Scientist: The target is precorrin-2 dehydrogenase from Desulfovibrionaceae: MQYYPLFIDLTSANCLIVGAGNVGRRKLYSLIKAHTKHILIVDPLPPGQELKALLKEKTVCYKQRTFITEDILEKTLVFAATNDKKLNQSIATYCNLKGILCNIADAPSKGTFIVPSIVEKNGISIAISTNGNSPALSKKLRKDITEWLGDRYTPIVTLLSRLRPLVLKTSNITLDNTTLFNNILDSALSDAIQQKNRLQCEEILKNTLPNHLQIHIMELLHELV

The starting binder is a nanobody: QVQLQESGGGLVQPGGSLRLSCAASGSILLLEMLGWYRQAPGKQRELVAAIFDNGVIRYADSVKGRFTISRDNAKNTVYLQMNSLKPEDTAVYYCTAYDPDDDVDYWGQGTQVTVSS

Modelled complex:
Amino acid sequence: MQYYPLFIDLTSANCLIVGAGNVGRRKLYSLIKAHTKHILIVDPLPPGQELKALLKEKTVCYKQRTFITEDILEKTLVFAATNDKKLNQSIATYCNLKGILCNIADAPSKGTFIVPSIVEKNGISIAISTNGNSPALSKKLRKDITEWLGDRYTPIVTLLSRLRPLVLKTSNITLDNTTLFNNILDSALSDAIQQKNRLQCEEILKNTLPNHLQIHIMELLHELV
Amino acid sequence: QVQLQESGGGLVQPGGSLRLSCAASGSILLLEMLGWYRQAPGKQRELVAAIFDNGVIRYADSVKGRFTISRDNAKNTVYLQMNSLKPEDTAVYYCTAYDPDDDVDYWGQGTQVTVSS
């Protein structure tokens, strides 16, 4: 496997986009969506009007000049998104020498990371890659998984998010907490919520929750059934 | 292939409100960004509002507090609620969407909004 899959938290990261054409603007979408701490965009041309509204973000800095090698320093991710293939390759070479992750949109195999196809729904993220072998298959998989996922897990994710702080407030034993959450996930609770069967949901929770948490059953099921 | 169709434009007095709708021909769940741009006569097109697939929202400074973007995934529709309209909001408003799989932007035909003083 050439690529190692991981999720990167960009909320404390500095990122660089070299090139502010359509490709660079699209990379900016991804970084804004990820709540990146600081985004530097470098391009010798003035920003186009479509880009200007995005540049008003405090996290986005546009420098109207050519790229210099110093721009890559202390960057978590670098996107080489210019029209100049030789420049993009030289950016990737500098990044590789410094151990900085670089993506080249028009030549992904020349960079050091790729951006996968992503399904993102209701607190669940799924990344899909065929490692560059079949973009058409990646697209089909993204569509199929999006349809399969639907809202299938939204109610149970909501219930578990309500339950977790209640459990952590009353218990210091992690093994007991894991068993509780596994019992809930292995039960018919998710199906019962989907069917809007309140009596079954209450019965399952009475059988899975410790006694001191059972006073919260109505709160846990609020607006789910 | 997604087709976008705007509706809800028209003539309104300053201080009035309009709600624009953008119906997509297919699922908007696969689209990373949905948004509204506007173009006044003789001016370049500018971003008004954007909503991303993870719920992040961005607005142009000129419309913050007055305009609200929202989406209805079940109806495959994007909305722009425009309140406290001003003559400078007069423009053709375009719905747009970004498909990351094909790396392509889709655009609607546009709907005219006119705020007459």

Where does it sit?

Colleague: On a mostly helical surface that includes the target's R25, R26, Y29, K33, K139 and R142. All structures and outcomes here are computed predictions, not experimental measurements. Numbering is sequential along each chain, with no antibody scheme. Each variant is compared with the template, the best design so far.

Scientist: Take E32D with P100E. In CDR1, the binder's E32 hydrogen-bonds to the target's S30 and pairs with K33, while P100 in CDR3 grazes R142.

Colleague: The pair is predicted to be harmful. D32 forms salt bridges with the target's K33 and R142 but loses S30, and E100 makes little contact. CDR3 also loses polar bonds to the target's R26, which may contribute.

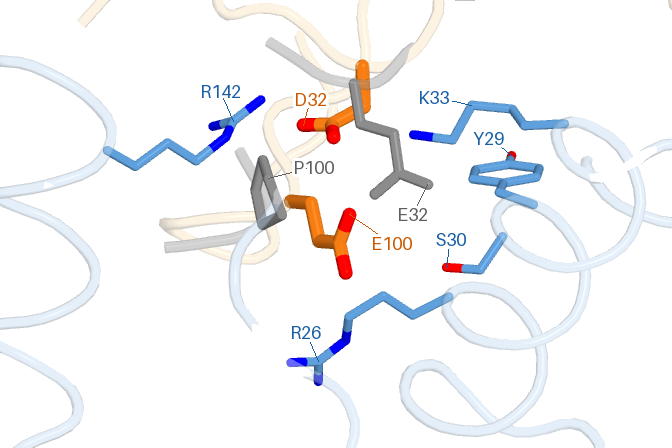
E32D and P100E near the target's S30, K33 and R142, with old side chains gray, new ones orange and target residues blue. The close-ups each come from a single predicted structure, whose polar contacts are dashed; only those that persist from model to model count as bonds in the text.

Scientist: What about L30S, E32D and Y98F? The binder's L30 packs against the target's R142, K143 and T146, and Y98 against R26 and Y29.

Colleague: Harmful, by prediction. S30 in the binder keeps only a backbone hydrogen bond to the target's R142, while F98 preserves the ring's packing. The bonds to the target's S30 and R26 are lost again, so the shorter D32 is a suspect.

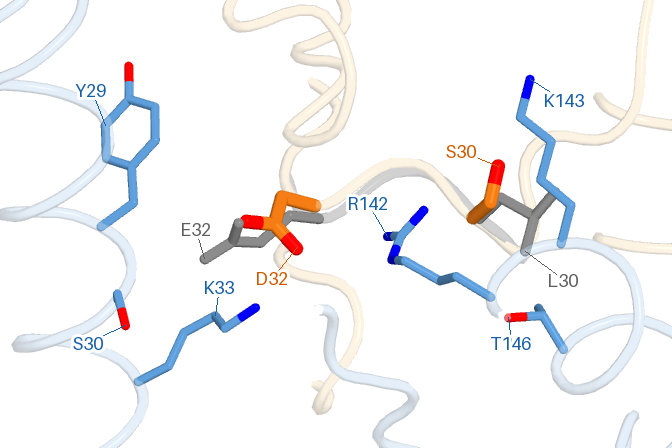
L30S and E32D beside the target's S30, K33, R142 and T146.

Scientist: And L31E, D102Y and D105Y? L31 brushes the target's R142, D102 pairs with K139, and D105 with R25 and R26.

Colleague: They are predicted to be very harmful, leaving no reliable binding pose. Tyrosines cannot form those salt bridges, a plausible cause, though L31E may share the blame.

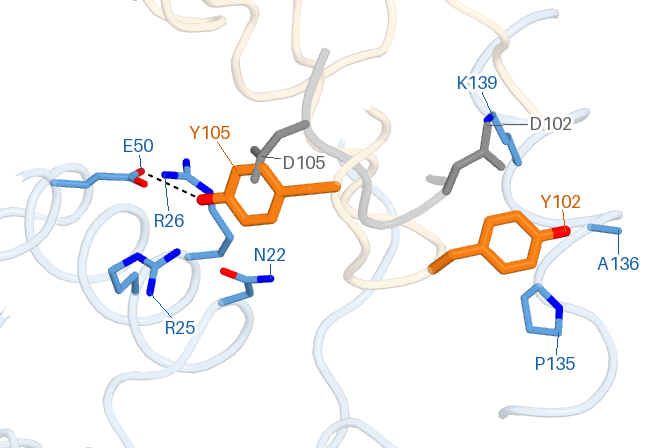
D102Y and D105Y with the target's R25, R26 and K139.

Scientist: Consider N54I and V56L in CDR2, plus Y98A. N54 hydrogen-bonds to the target's K33 backbone, V56 rests on H35, and Y98 on R26 and Y29.

Colleague: The prediction is that they are harmful, and the binder shifts. I54 packs on the target's Y29 and K33, L56 only skims L54 and E57, and A98 makes no lasting contact. Losing both a hydrogen bond and an aromatic ring may loosen the fit.

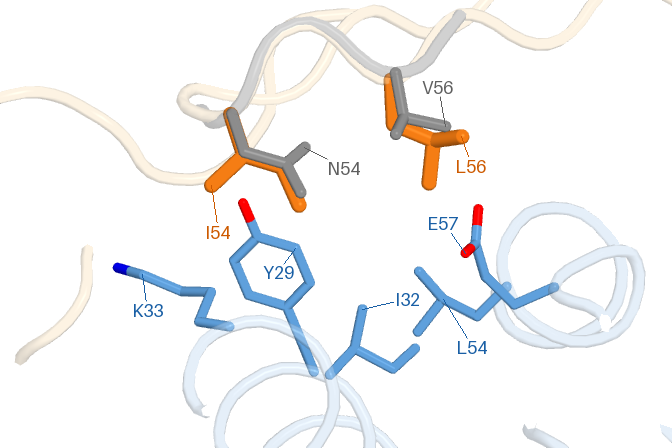
N54I and V56L near the target's Y29, K33 and L54, with the old binder overlaid on the new pose.

Scientist: Suppose E32D comes with N54Q and R58F? The binder's R58 lies against the target's I32 and pairs with E57.

Colleague: That variant is predicted to be harmful. D32 holds the target's K33 without S30, Q54 trades the K33 backbone for H35, and F58 packs on A53. The altered polar contacts could explain it, but no substitution is isolated.

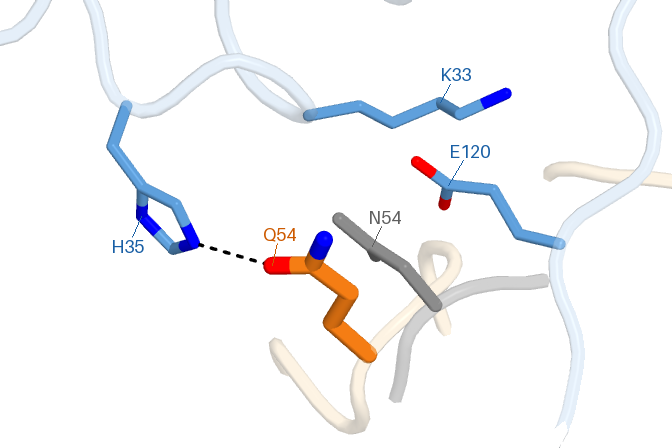
N54Q beside the target's K33, H35 and E120.

Scientist: How about L30I with D101P? L30 lies along the target's R142, K143 and T146, while D101 touches K139 and pairs with R142.

Colleague: These are predicted to be harmless, with no real gain, so the template stays. I30 hardly reaches the target's R142, and P101 packs on S117 and R142. New packing by the binder's I28 and L29 may offset the lost salt bridge.

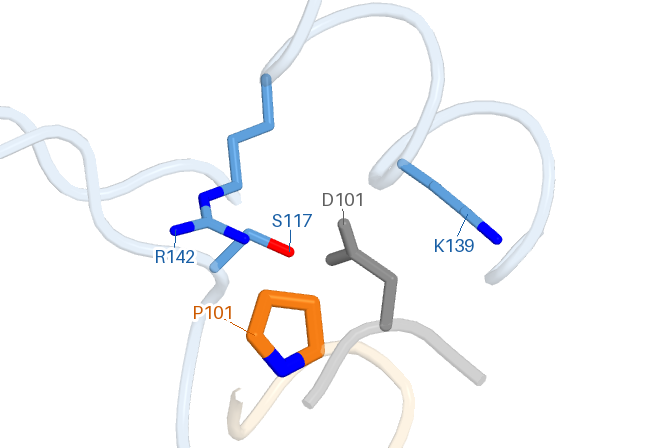
D101P with the target's S117, K139 and R142.

Scientist: What of L31M, D102E and D105Y? The old residues meet the target's R142 lightly, K139, and the R25–R26 pair, respectively.

Colleague: Substantial harm is predicted. M31 has no steady partner, E102 barely reaches the target's K139 and K143, and Y105 packs on Y29. Even with an acid kept at 102, both positions lose their salt bridges, suggesting that reach matters alongside charge.

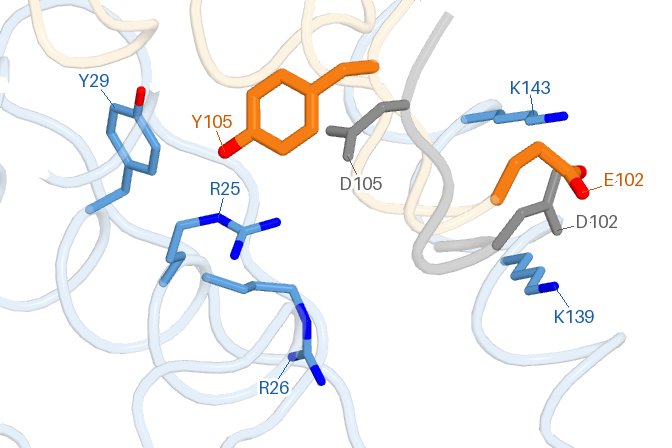
D102E and D105Y near the target's R25, R26, Y29 and K139.

Scientist: Then E32R with D105Q, replacing the acids that pair with the target's K33 and its R25 and R26?

Colleague: The combination is predicted to be severely harmful, and no convincing pose emerges. Arginine would probably repel the target's K33, while neutral glutamine cannot balance two arginines.

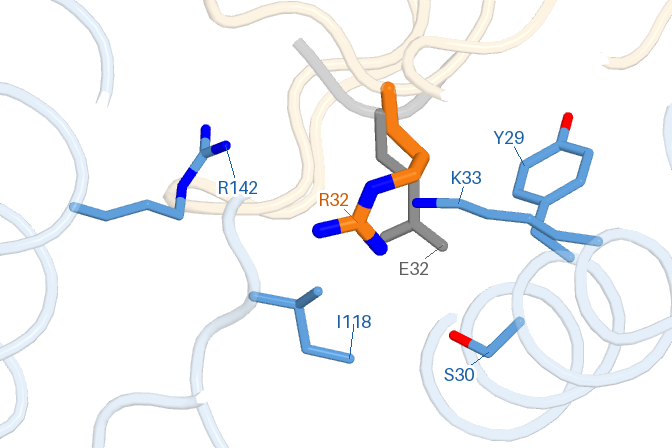
E32R beside the target's S30, K33 and R142.

Scientist: Take P100E, D101E and D105W. P100 and D101 adjoin the target's R142, and D105 faces R25 and R26.

Colleague: Very harmful, the predictions say, with the pose left uncertain. The net charge is unchanged, so the placement of the acids, or tryptophan's bulk, probably matters.

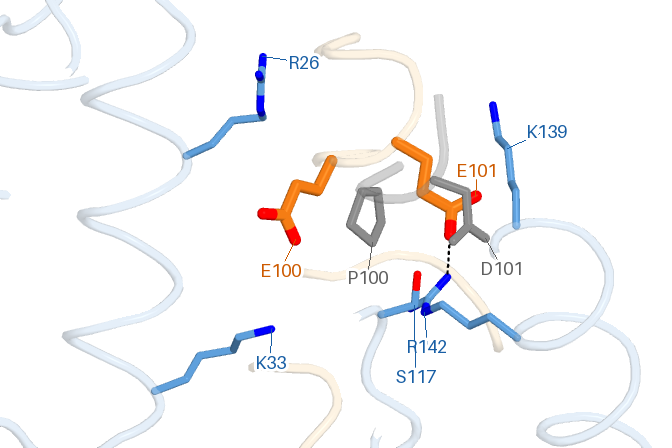
P100E and D101E near the target's R26, K139 and R142.

Scientist: And D53K with D103Y? D53 pairs with the target's K33 but lies near the like-charged E120. D103 holds R26 by a salt bridge and a backbone hydrogen bond.

Colleague: This is predicted to be highly harmful, with no dependable pose. Lysine might suit the target's E120, but it would face K33, and tyrosine removes an acid from R26.

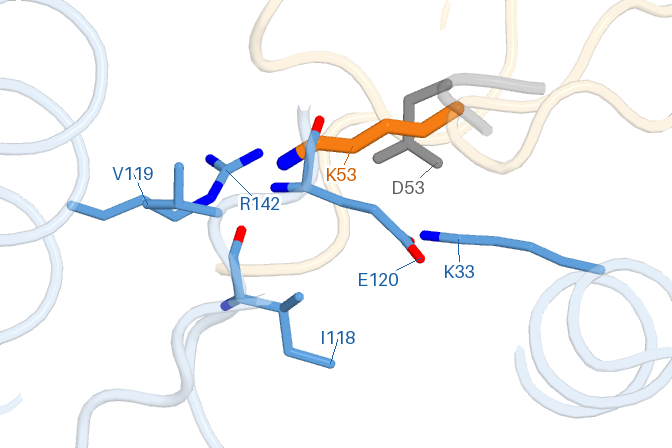
D53K near the target's K33 and E120, with the variant overlaid on the template's pose.

Scientist: What happens with L30Y, D53E and D101Y? L30 and D101 both contact the target's R142, and D53 contacts K33.

Colleague: They are predicted to be very harmful, and the binder finds no clear placement. Two large rings may crowd the target's R142. Charge loss at 101 alone seems insufficient, since the D101P variant is tolerated.

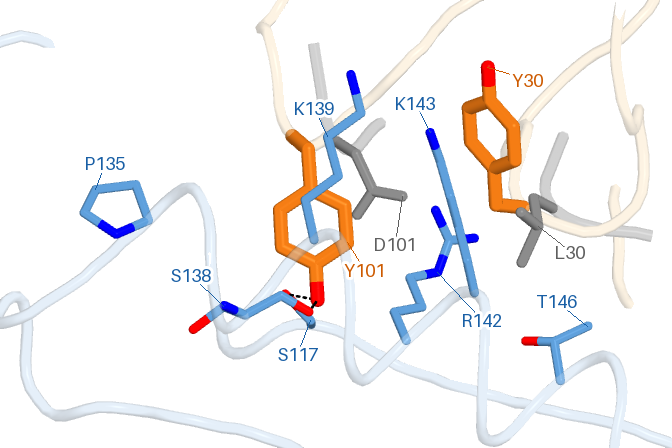
L30Y and D101Y around the target's K139, R142 and T146.

Scientist: Consider L30I with I57T. L30 packs on the target's R142, K143 and T146, while the binder's I57 has no stable contact.

Colleague: The pair is predicted to be helpful and becomes the template. I30 keeps the backbone hydrogen bond to the target's R142, and T57 stays out of contact. The binder's I28, L29 and L47 gain packing, but salt bridges from its E32 and R58 drop out. CDR1 may settle better, though the contacts do not clearly explain the gain.

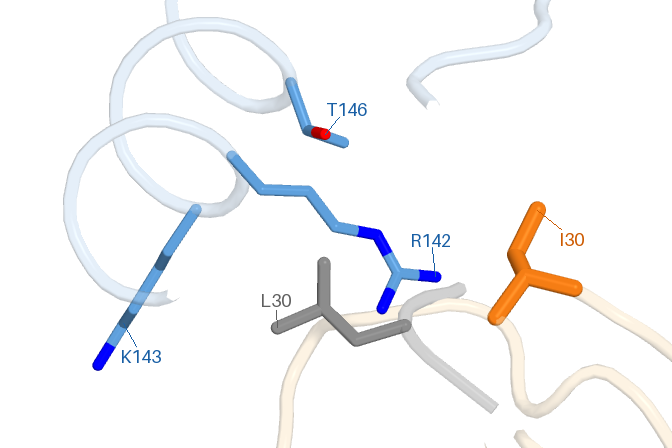
L30I beside the target's R142, K143 and T146.

Scientist: From there, I28W, N54W and Y98D? I28 packs on the target's K143 and E147, N54 bonds to the K33 backbone, and Y98 lies on R26 and Y29.

Colleague: Severe harm is predicted, with no trustworthy pose. The tryptophans may be too large, and aspartate, although attracted to arginine, cannot replace a ring's packing surface.

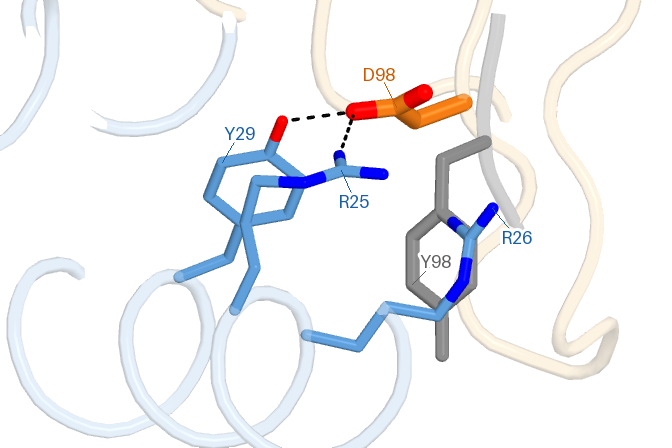
Y98D with the target's R25, R26 and Y29.

Scientist: What about V56I, P100R and V104A? In this template, V56 grazes the target's I32 and H35, P100 has no steady partner, and V104 brushes R26.

Colleague: Together they are predicted to be helpful, giving a new template. I56 packs on the target's I32, K33 and H35, R100 hydrogen-bonds to the P116 backbone, and A104 still just touches R26. CDR1 gains backbone bonds to R142 and K143, although the binder's L29 and D99 lose contacts. Fuller packing and the new hydrogen bonds are likely contributors.

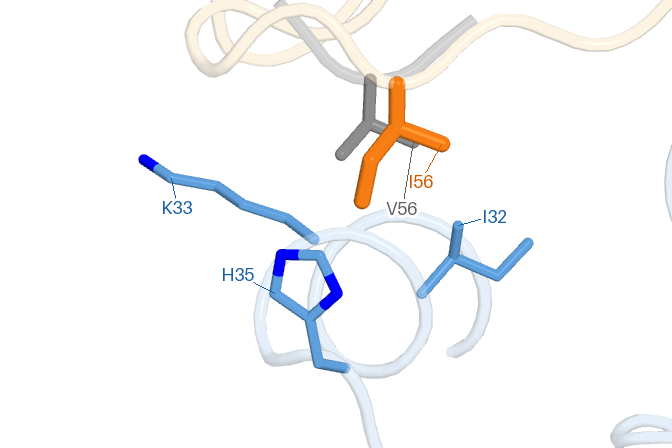
V56I with the target's I32, K33 and H35.

Scientist: And E32Y with Y59M? The binder's E32 bonds to the target's S30 and again pairs with K33, while Y59 skims A53 and K56.

Colleague: That is predicted to be very harmful, and the pose becomes unreliable. Replacing the well-connected glutamate with a bulky neutral ring seems the likelier cause, though Y59M cannot be excluded.

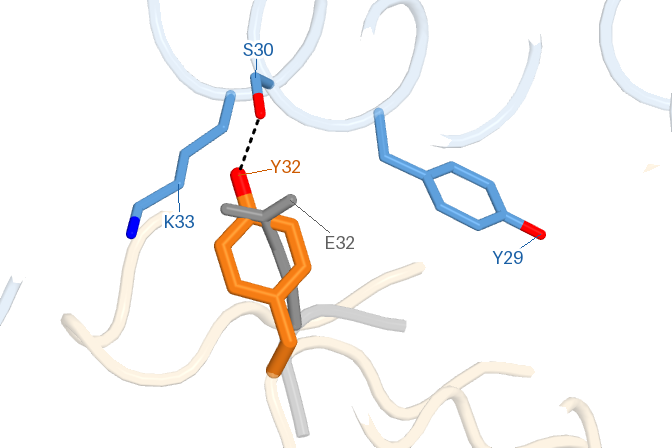
E32Y beside the target's Y29, S30 and K33.

Scientist: Which design is best overall?

Colleague: The one carrying L30I, V56I, I57T, P100R and V104A, predicted to be far better than the start, with a confidently modelled interface: QVQLQESGGGLVQPGGSLRLSCAASGSILILEMLGWYRQAPGKQRELVAAIFDNGITRYADSVKGRFTISRDNAKNTVYLQMNSLKPEDTAVYYCTAYDRDDDADYWGQGTQVTVSS

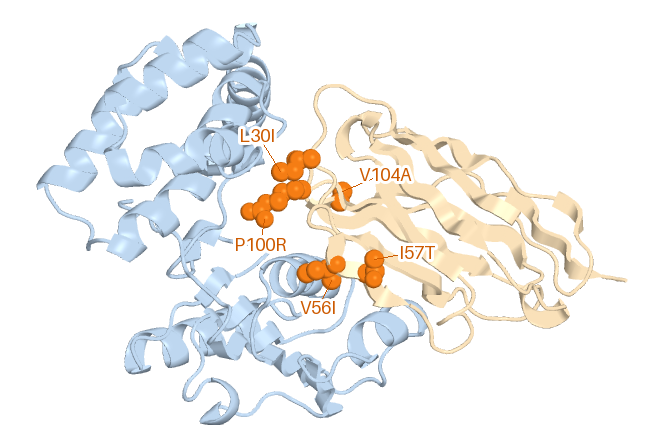
The final complex, with the target pale blue, the binder pale orange and side chains that differ from the start as orange spheres.

Scientist: So what does this target want?

Colleague: The predictions favor well-placed acids against its basic side chains. The binder's E32 and D53 meet the target's K33, D103 meets R26, D105 meets R25 and R26, and D102 meets K139. D101 pairs with R142 but appears more replaceable.

They also favor the binder's Y98 ring against the target's R26 and Y29, N54 bonding to the K33 backbone, and isoleucines at 28, 30 and 56 for packing. The binder's R100 shows that a positive residue can fit when it finds a backbone partner.

Avoid shortening or replacing the binder's E32, removing the acid at 105, placing positive charges opposite the target's K33, or crowding the interface with large rings. Because substitutions come in groups, each of these single-position lessons remains an inference.